# Editing a nanobody against an iron chaperone from Bifidobacterium tsurumiense

The starting design was a nanobody (VHH) that sat with its CDR2 and CDR3 loops against a largely helical face of an iron chaperone from Bifidobacterium tsurumiense. All structures and binding changes described here were computed, and none was observed in an experiment.

Target sequence: MTENAVDAKLIEEYIAEQPEERQAILRKVHETIDAAIGQYTATMAYGMPTYRGRRNIIHFASQKHLLGIYPGSQAIVQFAEELKPYKTSKGAIQFPFDKPIPYELIGRIAKWGYGQQS

Starting design: QVQLVESGGGSVQPGESLRLSCQASGRDFREITFAWYRQAPGKQRELVARITRYGILMYGDSAWGRFTISRDNTRNTVYLQMTSLNVEDTAVYYCNGIRYDYGTGLRRYSYWGRGTQVTVSS

In silico complex, binder last:
């Protein structure tokens, strides 16, 4: 049996402070990112849950009407075709809560970002 | 705790298919995220496929659309369907389970089976 190498207490606290109806979505987001990269330091940057390898790989934030995913500008370029349905900026993607959240896409973005740092 | 027992390994020829099974016990199966890893001789263990407890799928590069992970919550079993096998798929395949412990810092506990050998040779 292999023990857990990651302590995500700060991320858990962030999720627990969100409205109850958001918490299930945010747990799915966390578990998707965790499963995609597996080894990271869980921390907070700019008030956001942050997954850090050698550098910050990806962040998320829960806003009133949208989930923000912050994988950095290179990831936005890499996934540009699949991100066409969503509003994006240089380093951020907006996923409205009132539409399906593409968890598998988020996982692929996180995995790609993890792979760029190694 | 969680106990994982793999089965379904064996020797096959290139191009053939195998289905691996992982029987889980000890904790609520529905709370566990499962994965298959493999380790070929002289290589590091690598992710083959993962299915989260929510059913979200992730595939490692080695799967190449040839492998499918699935779970049957009624039989407490996770499967890896492997098709179009080639010599480079020869490895020990390990079942992995991850449990998240909410309320205690989102600690993650990982459990491993002892593995099942898959050998592809002509």
């Amino acid at each position: 049996m292999t023990e857990n190498a990651v302590d995500a207490k700060l991320i858990e606290e962030y999720i627990a402070e969100q409205p109850e109806e958001r918490q299930a979505i945010l747990r799915k987001v966390h578990e998707t990112i965790d499963a995609a990269i597996g080894q990271y330091t869980a921390t907070m940057a700019y008030g956001m849950p942050t997954y850090r390898g050698r550098r910050n790989i990806i962040h998320f934030a829960s806003q009133k009407h949208l989930l923000g995913i912050y994988p950095g500008s290179q990831a936005i370029v890499q996934f540009a075709e699949e991100l066409k349905p969503y509003k994006t900026s240089k380093g951020a993607i907006q996923f409205p809560f009132d539409k399906p959240i593409p968890y598998e896409l988020i996982g692929r973005i996180a995995k790609w970002g993890y792979g760029q740092q190694s | 705790q969680v106990q994982l027992v793999e089965s379904g390994g064996g020797s096959v020829q290139p191009g053939e298919s195998l289905r691996l099974s992982c029987q889980a016990s000890g904790r609520d199966f529905r709370e566990i995220t499962f994965a298959w890893y493999r380790q070929a001789p002289g290589k590091q263990r690598e992710l083959v496929a993962r299915i989260t407890r929510y059913g979200i799928l992730m595939y490692g590069d080695s799967a190449w659309g040839r492998f499918t992970i699935s779970r049957d919550n009624t039989r407490n079993t996770v499967y890896l369907q492997m098709t179009s096998l080639n010599v480079e798929d020869t490895a020990v395949y390990y079942c992995n389970g991850i449990r998240y412990d909410y309320g205690t810092g989102l600690r993650r506990y990982s459990y491993w089976g002892r593995g099942t050998q898959v050998t592809v040779s002509s």

Residues are numbered sequentially along each chain, without an antibody numbering scheme. CDR2 lay across the target helix carrying K28, E31 and A35, and reached another carrying Y103 and E104. CDR3 met the target's R27, H30 and D34 and stretched toward its A8 and E12. Salt bridges joined binder R53 to target E31, binder R108 to target D34, and the framework's D61 to target K111.

Each variant was made from the running best, initially the starting design. Edits always refer to binder residues.

## 1. R50→S, Y54→K and G105→E

As a variant of the starting design, R50→S with Y54→K and G105→E was predicted to be a far weaker binder. It could not be placed reliably on the target. In CDR2, R50 had hydrogen-bonded to the backbone of target A35, and Y54 had rested against target K28 and E31. In CDR3, the backbone of G105 had hydrogen-bonded to target E12. Shortening the arginine, removing the ring or bringing an acid near E12 could each have hurt. The starting design was kept.

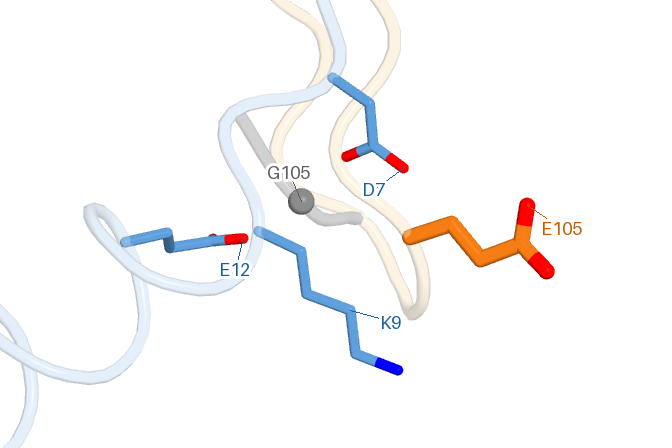
G105→E laid onto the earlier pose, with the old residue in gray, the new one in orange and target D7, K9 and E12 in blue. In every panel, a dashed line is a polar contact in that particular model; the text goes by what most predictions agree on, which may be fewer bonds.

## 2. Y100→W, L106→G and S110→E

Together, Y100→W, L106→G and S110→E in CDR3 were favorable for predicted binding, and this variant became the running best. Tryptophan gave up the tyrosine's hydrogen bond to target D34 but spread over the target's A8 and H30 as well as E31 and D34. L106 had occupied A8 and H30 before, so shrinking it to glycine may have made room for the larger ring. E110 only grazed target E3. The gain came despite lost backbone hydrogen bonds to target E12 and E104, and no single edit can be credited.

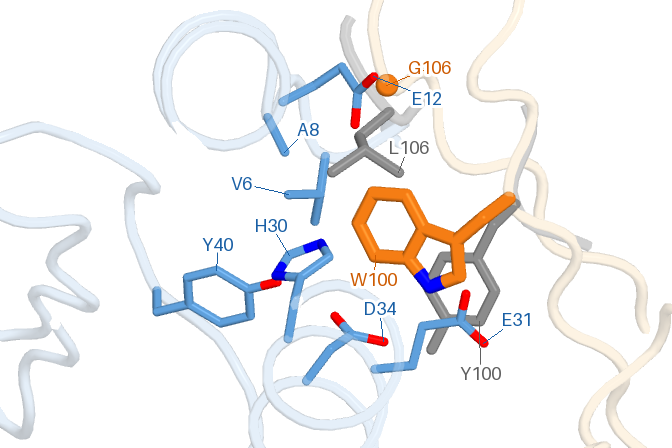
Y100→W and L106→G near target V6, A8, E12, H30, E31 and D34.

## 3. I56→H and E110→R

The variant with I56→H and E110→R behaved in the model as a severely compromised binder, and was dropped. No dependable pose emerged. I56 in CDR2 had leaned on target Y103 and E104, while E110 had hardly met the target. Replacing a hydrophobic contact with a polar ring seems the likelier cause, though the charge reversal was not tested alone.

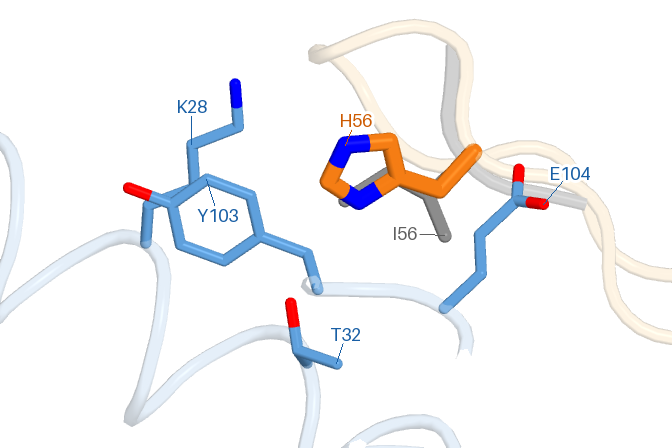
I56→H near target K28, T32, Y103 and E104.

## 4. Y102→L and G105→L

As a variant of the running best, Y102→L with G105→L was a much weaker binder by prediction, and was set aside. Y102 in CDR3 had covered target E12, R27 and E31 and hydrogen-bonded to E31, whereas leucine held no lasting contact. L105 did reach target E12, but CDR2 lost contacts with target E31 and A35. A flat ring may suit the long side chains around position 102 better than a branched group does.

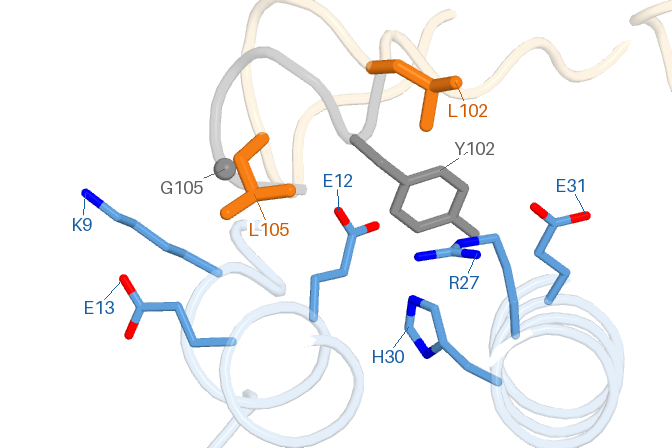
Y102→L and G105→L near target K9, E12, E13, R27, H30 and E31.

## 5. Y54→K

Y54→K alone was highly unfavorable for computed binding, and tyrosine stayed. The variant had no trustworthy pose. Lysine might have paired with target E31, but it offered no broad surface to lay against that residue and target K28. This edit may have been enough to explain variant 1 as well.

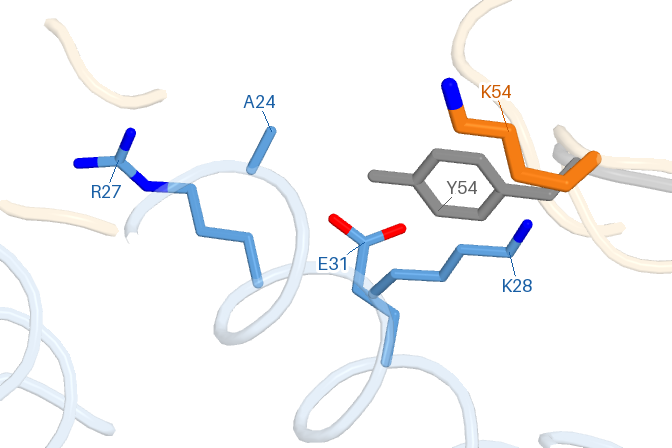
Y54→K laid onto the earlier pose, near target A24, R27, K28 and E31.

## 6. R53→F, I56→T and G105→S

The variant combining R53→F, I56→T and G105→S was modelled as a badly compromised binder and was not kept. Its position on the target was uncertain. Phenylalanine could not preserve R53's salt bridge to target E31, and threonine offered less hydrophobic surface to target Y103 than isoleucine had. G105 had only skimmed the target, though serine may have restricted the loop. These effects could not be separated.

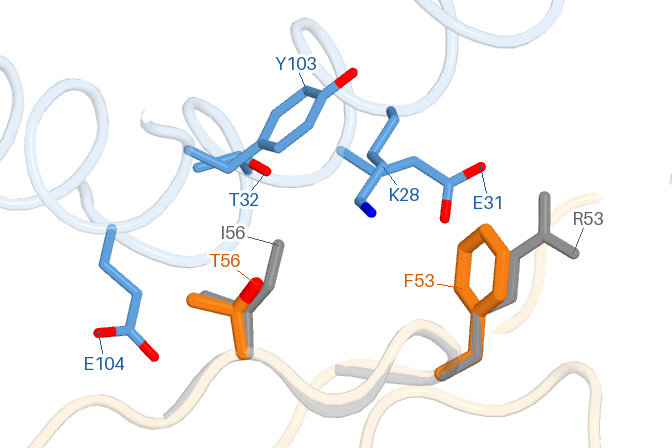
I56→T and R53→F laid onto the earlier pose, near target K28, E31, T32, Y103 and E104.

## 7. T52→I and G106→P

With T52→I and G106→P, the nanobody was predicted to be about as effective a binder as the running best, which stayed in place. Both positions had made only glancing contact. I52 in CDR2 now pressed against target T32 and A35, and P106 against target E12 and E13, while binder W100 lost target A8. The gains and the loss may have cancelled.

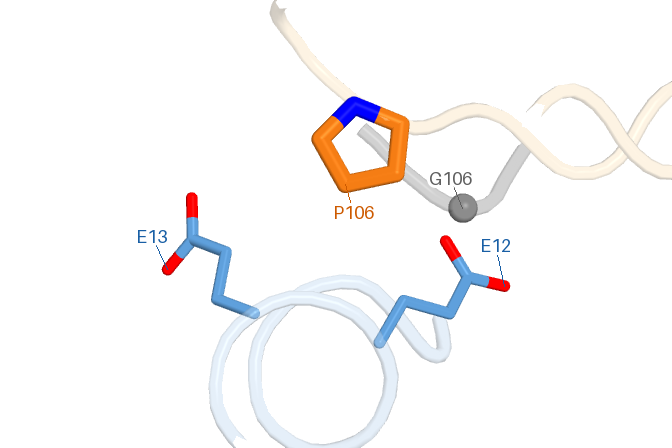
G106→P beside target E12 and E13.

## 8. R53→S, M58→F and W100→I

R53→S, M58→F and W100→I were jointly unfavorable for predicted binding, and the running best was unchanged. Serine still hydrogen-bonded to target E31, but without the charge pairing. Isoleucine merely brushed target E12 and H30, where tryptophan had made broad contact. F58 in CDR2 kept target A35 and A36 and exchanged T32 for G107, while binder D61 lost its salt bridge. The smaller residues at 53 and 100 were plausible causes, though neither was isolated.

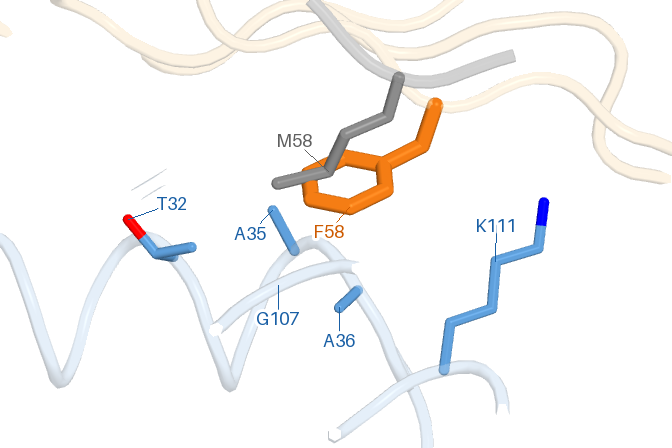
M58→F near target T32, A35, A36, G107 and K111.

## 9. W100→Q and G105→F

The variant carrying W100→Q and G105→F behaved as a greatly compromised binder in the calculations and was discarded. The model could not settle on a pose. Glutamine presumably could not cover target A8, H30, E31 and D34 as the indole had. Phenylalanine also added bulk where glycine had lain close to target A8, K9 and E12.

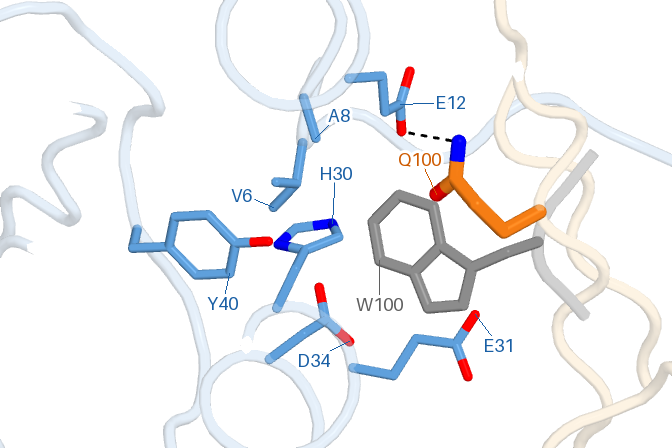
W100→Q near target V6, A8, H30, E31, D34 and Y40.

## 10. Y54→L

As a variant of the running best, Y54→L was expected to be a far weaker binder, so tyrosine again remained. Like lysine, leucine left the pose unresolved. Hydrophobicity alone therefore seemed insufficient beside target K28 and E31, where the tyrosine's flat ring, its hydroxyl or both probably mattered.

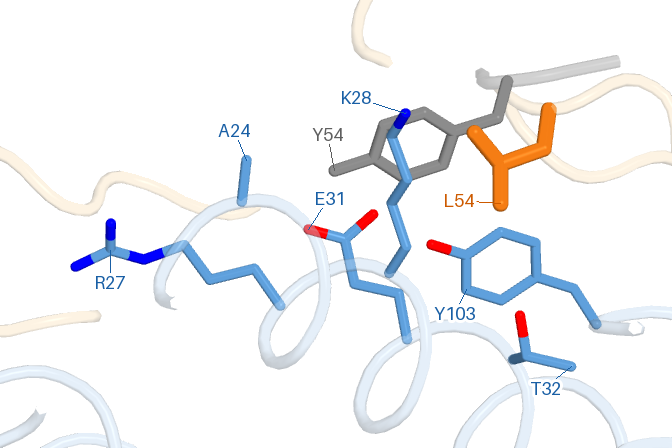
Y54→L near target A24, R27, K28, E31, T32 and Y103.

## 11. M58→F and Y102→F

The pairing of M58→F with Y102→F was favorable for modelled binding and became the running best. F102 lost the hydrogen bond to target E31 but kept the ring's contacts and added target H30. F58 again met target A35, A36 and G107, whose small size may leave room for a ring. Binder Y54 gained a hydrogen bond to target E31, and binder W100 one to target D34, although D61's salt bridge broke. Neither edit was isolated, but M58→F now looked an unlikely cause of the decline in variant 8.

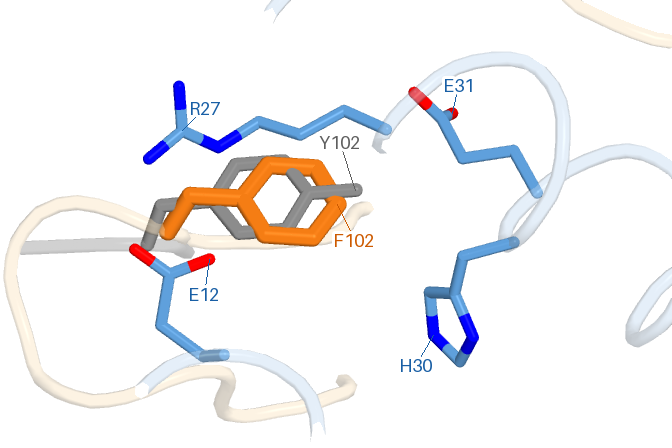
Y102→F among target E12, R27, H30 and E31.

## 12. Y54→R, F58→Q and F102→V

The variant with Y54→R, F58→Q and F102→V was computed to be a heavily compromised binder and went no further. It lacked a credible pose. Each edit removed an aromatic ring, from beside target K28, A36 and H30 respectively. The earlier results at position 54 suggest that losing the tyrosine could have been sufficient.

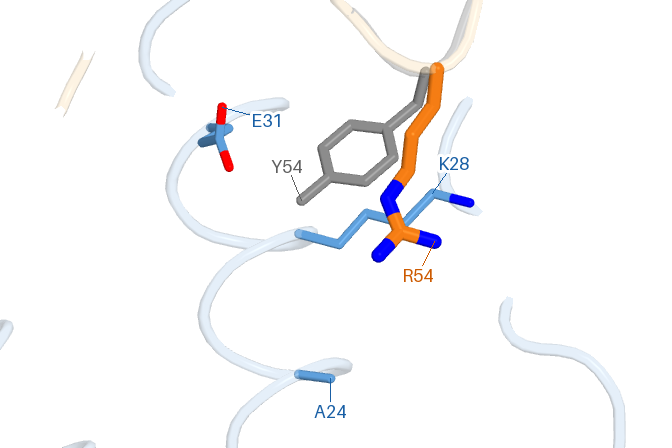
Y54→R laid onto the earlier pose, near target A24, K28 and E31.

## 13. F58→Y

As a variant of the running best, F58→Y was predicted to be a much weaker binder, and phenylalanine was retained. Tyrosine kept the contacts with target A35, A36 and G107 and added a hydrogen bond to the backbone of target T32, so the contacts did not explain the drop. Perhaps the hydroxyl was costly to fit or to strip of water in a site that had accepted nonpolar methionine and phenylalanine.

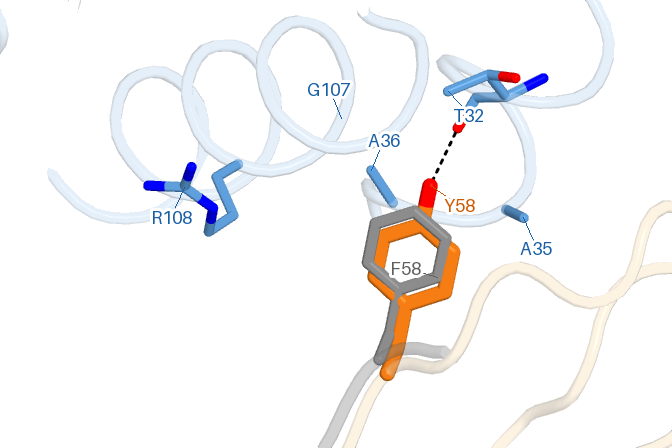
F58→Y near target T32, A35, A36, G107 and R108.

## 14. R50→F

R50→F was favorable for predicted binding and was carried forward as the running best. Arginine had touched target A35 and hydrogen-bonded to its backbone. Phenylalanine surrendered that bond but covered target T32, A35 and A36. Binder F58 moved off A35 and gained the target's R108 and K111, while binder Y59 lost its backbone hydrogen bond to K111. Because this edit stood alone, it suggests that the alanine-rich patch preferred nonpolar cover to a charged hydrogen-bond donor.

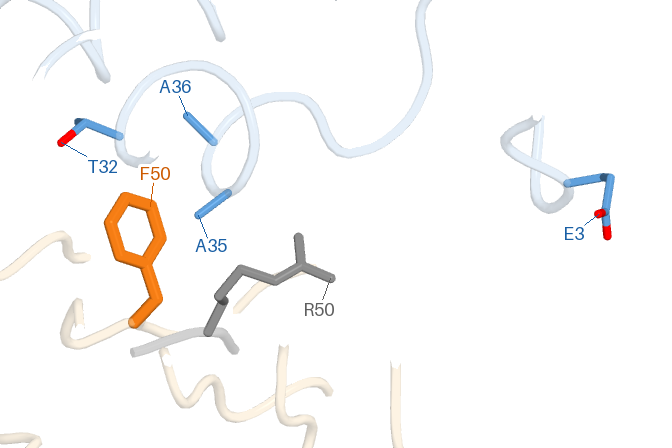
R50→F near target E3, T32, A35 and A36.

## 15. L57→H, W100→R and G105→R

The variant with L57→H, W100→R and G105→R behaved in the model as a seriously compromised binder and was rejected. R100 formed salt bridges with target E31 and D34 but left the A8 and H30 contacts that tryptophan had made. H57 and R105 stayed marginal, like the residues they replaced. Binder Y54 also lost its hydrogen bond to target E31. Charge pairing apparently did not make up for the lost contacts, though the other edits may have contributed.

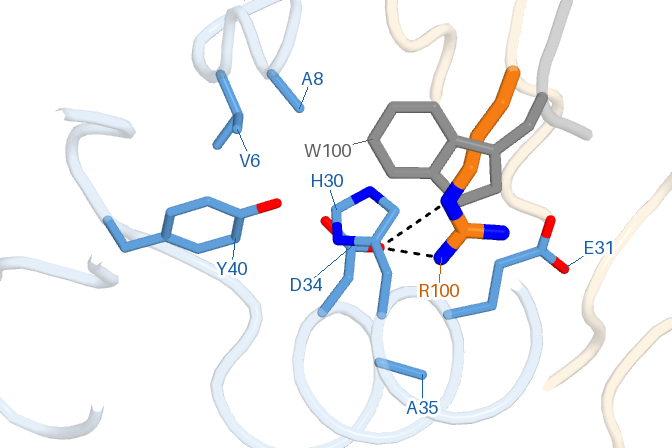
W100→R near target A8, H30, E31, D34 and A35.

## 16. F50→H and G105→V

As a variant of the running best, F50→H with G105→V was a far weaker binder in the prediction and was not adopted. Histidine restored the hydrogen bond to the backbone of target A35 and kept A35 and A36, but lost T32. V105 only grazed target K9. A more polar ring may have suited the alanines less well, or valine may have strained CDR3.

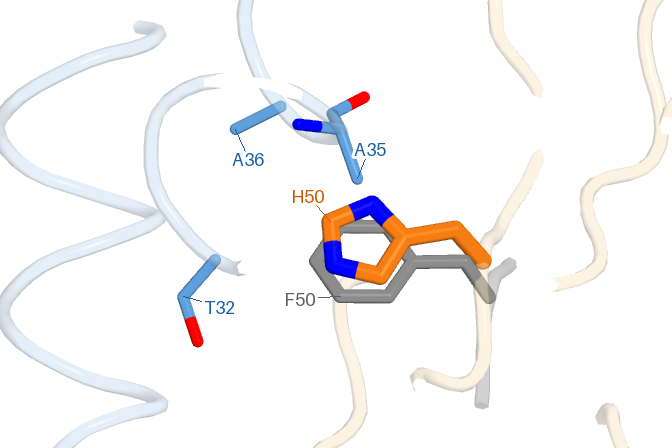
F50→H beside target T32, A35 and A36.

## 17. F50→H, I56→V and G106→P

F50→H, I56→V and G106→P together were strongly unfavorable for computed binding, and the running best stood. No reliable pose was found. Histidine again replaced the nonpolar ring over target A35 and A36, and valine shortened a side chain that had touched target K28 and Y103. P106 had been tolerated in variant 7, which points tentatively to the CDR2 edits.

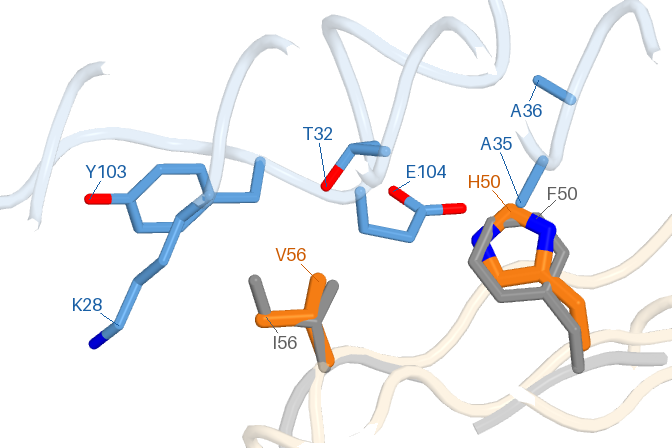
I56→V and F50→H near target K28, T32, A35, A36, Y103 and E104.

## The final design and what the target wants

The overall best was variant 14, carrying R50→F, M58→F, Y100→W, Y102→F, L106→G and S110→E. It was predicted to bind far better than the starting design, with a confidently modelled interface.

Final design: QVQLVESGGGSVQPGESLRLSCQASGRDFREITFAWYRQAPGKQRELVAFITRYGILFYGDSAWGRFTISRDNTRNTVYLQMTSLNVEDTAVYYCNGIRWDFGTGGRRYEYWGRGTQVTVSS

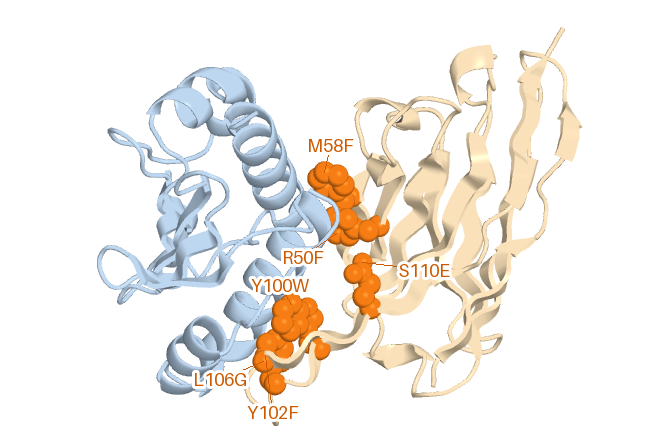
The final complex, with the target in pale blue, the binder in pale orange and the side chains that differ from the start as orange spheres.

The predictions favor aromatic cover of the target's R27 to A36 stretch. In CDR2, they favor phenylalanine at 50 over target T32, A35 and A36, tyrosine at 54 against target R27, K28 and E31, and phenylalanine at 58 against target G107, R108 and K111. In CDR3, they favor tryptophan at 100 and phenylalanine at 102 around target H30 and E31, with a small residue at 106 perhaps making room.

Around these rings, the preferred design kept hydrophobic I56 against target K28 and Y103, and salt bridges from binder R53 to target E31 and binder R108 to target D34.

The clearest things to avoid are lysine or leucine at 54 and a hydroxyl on the ring at 58. Every variant that replaced I56 or G105, or removed the ring at 100 or 102, also fared worse, although always alongside other edits. Added hydrogen bonds and salt bridges were no guarantee of stronger predicted binding, so the model argues against trading well-fitted aromatic surface for them.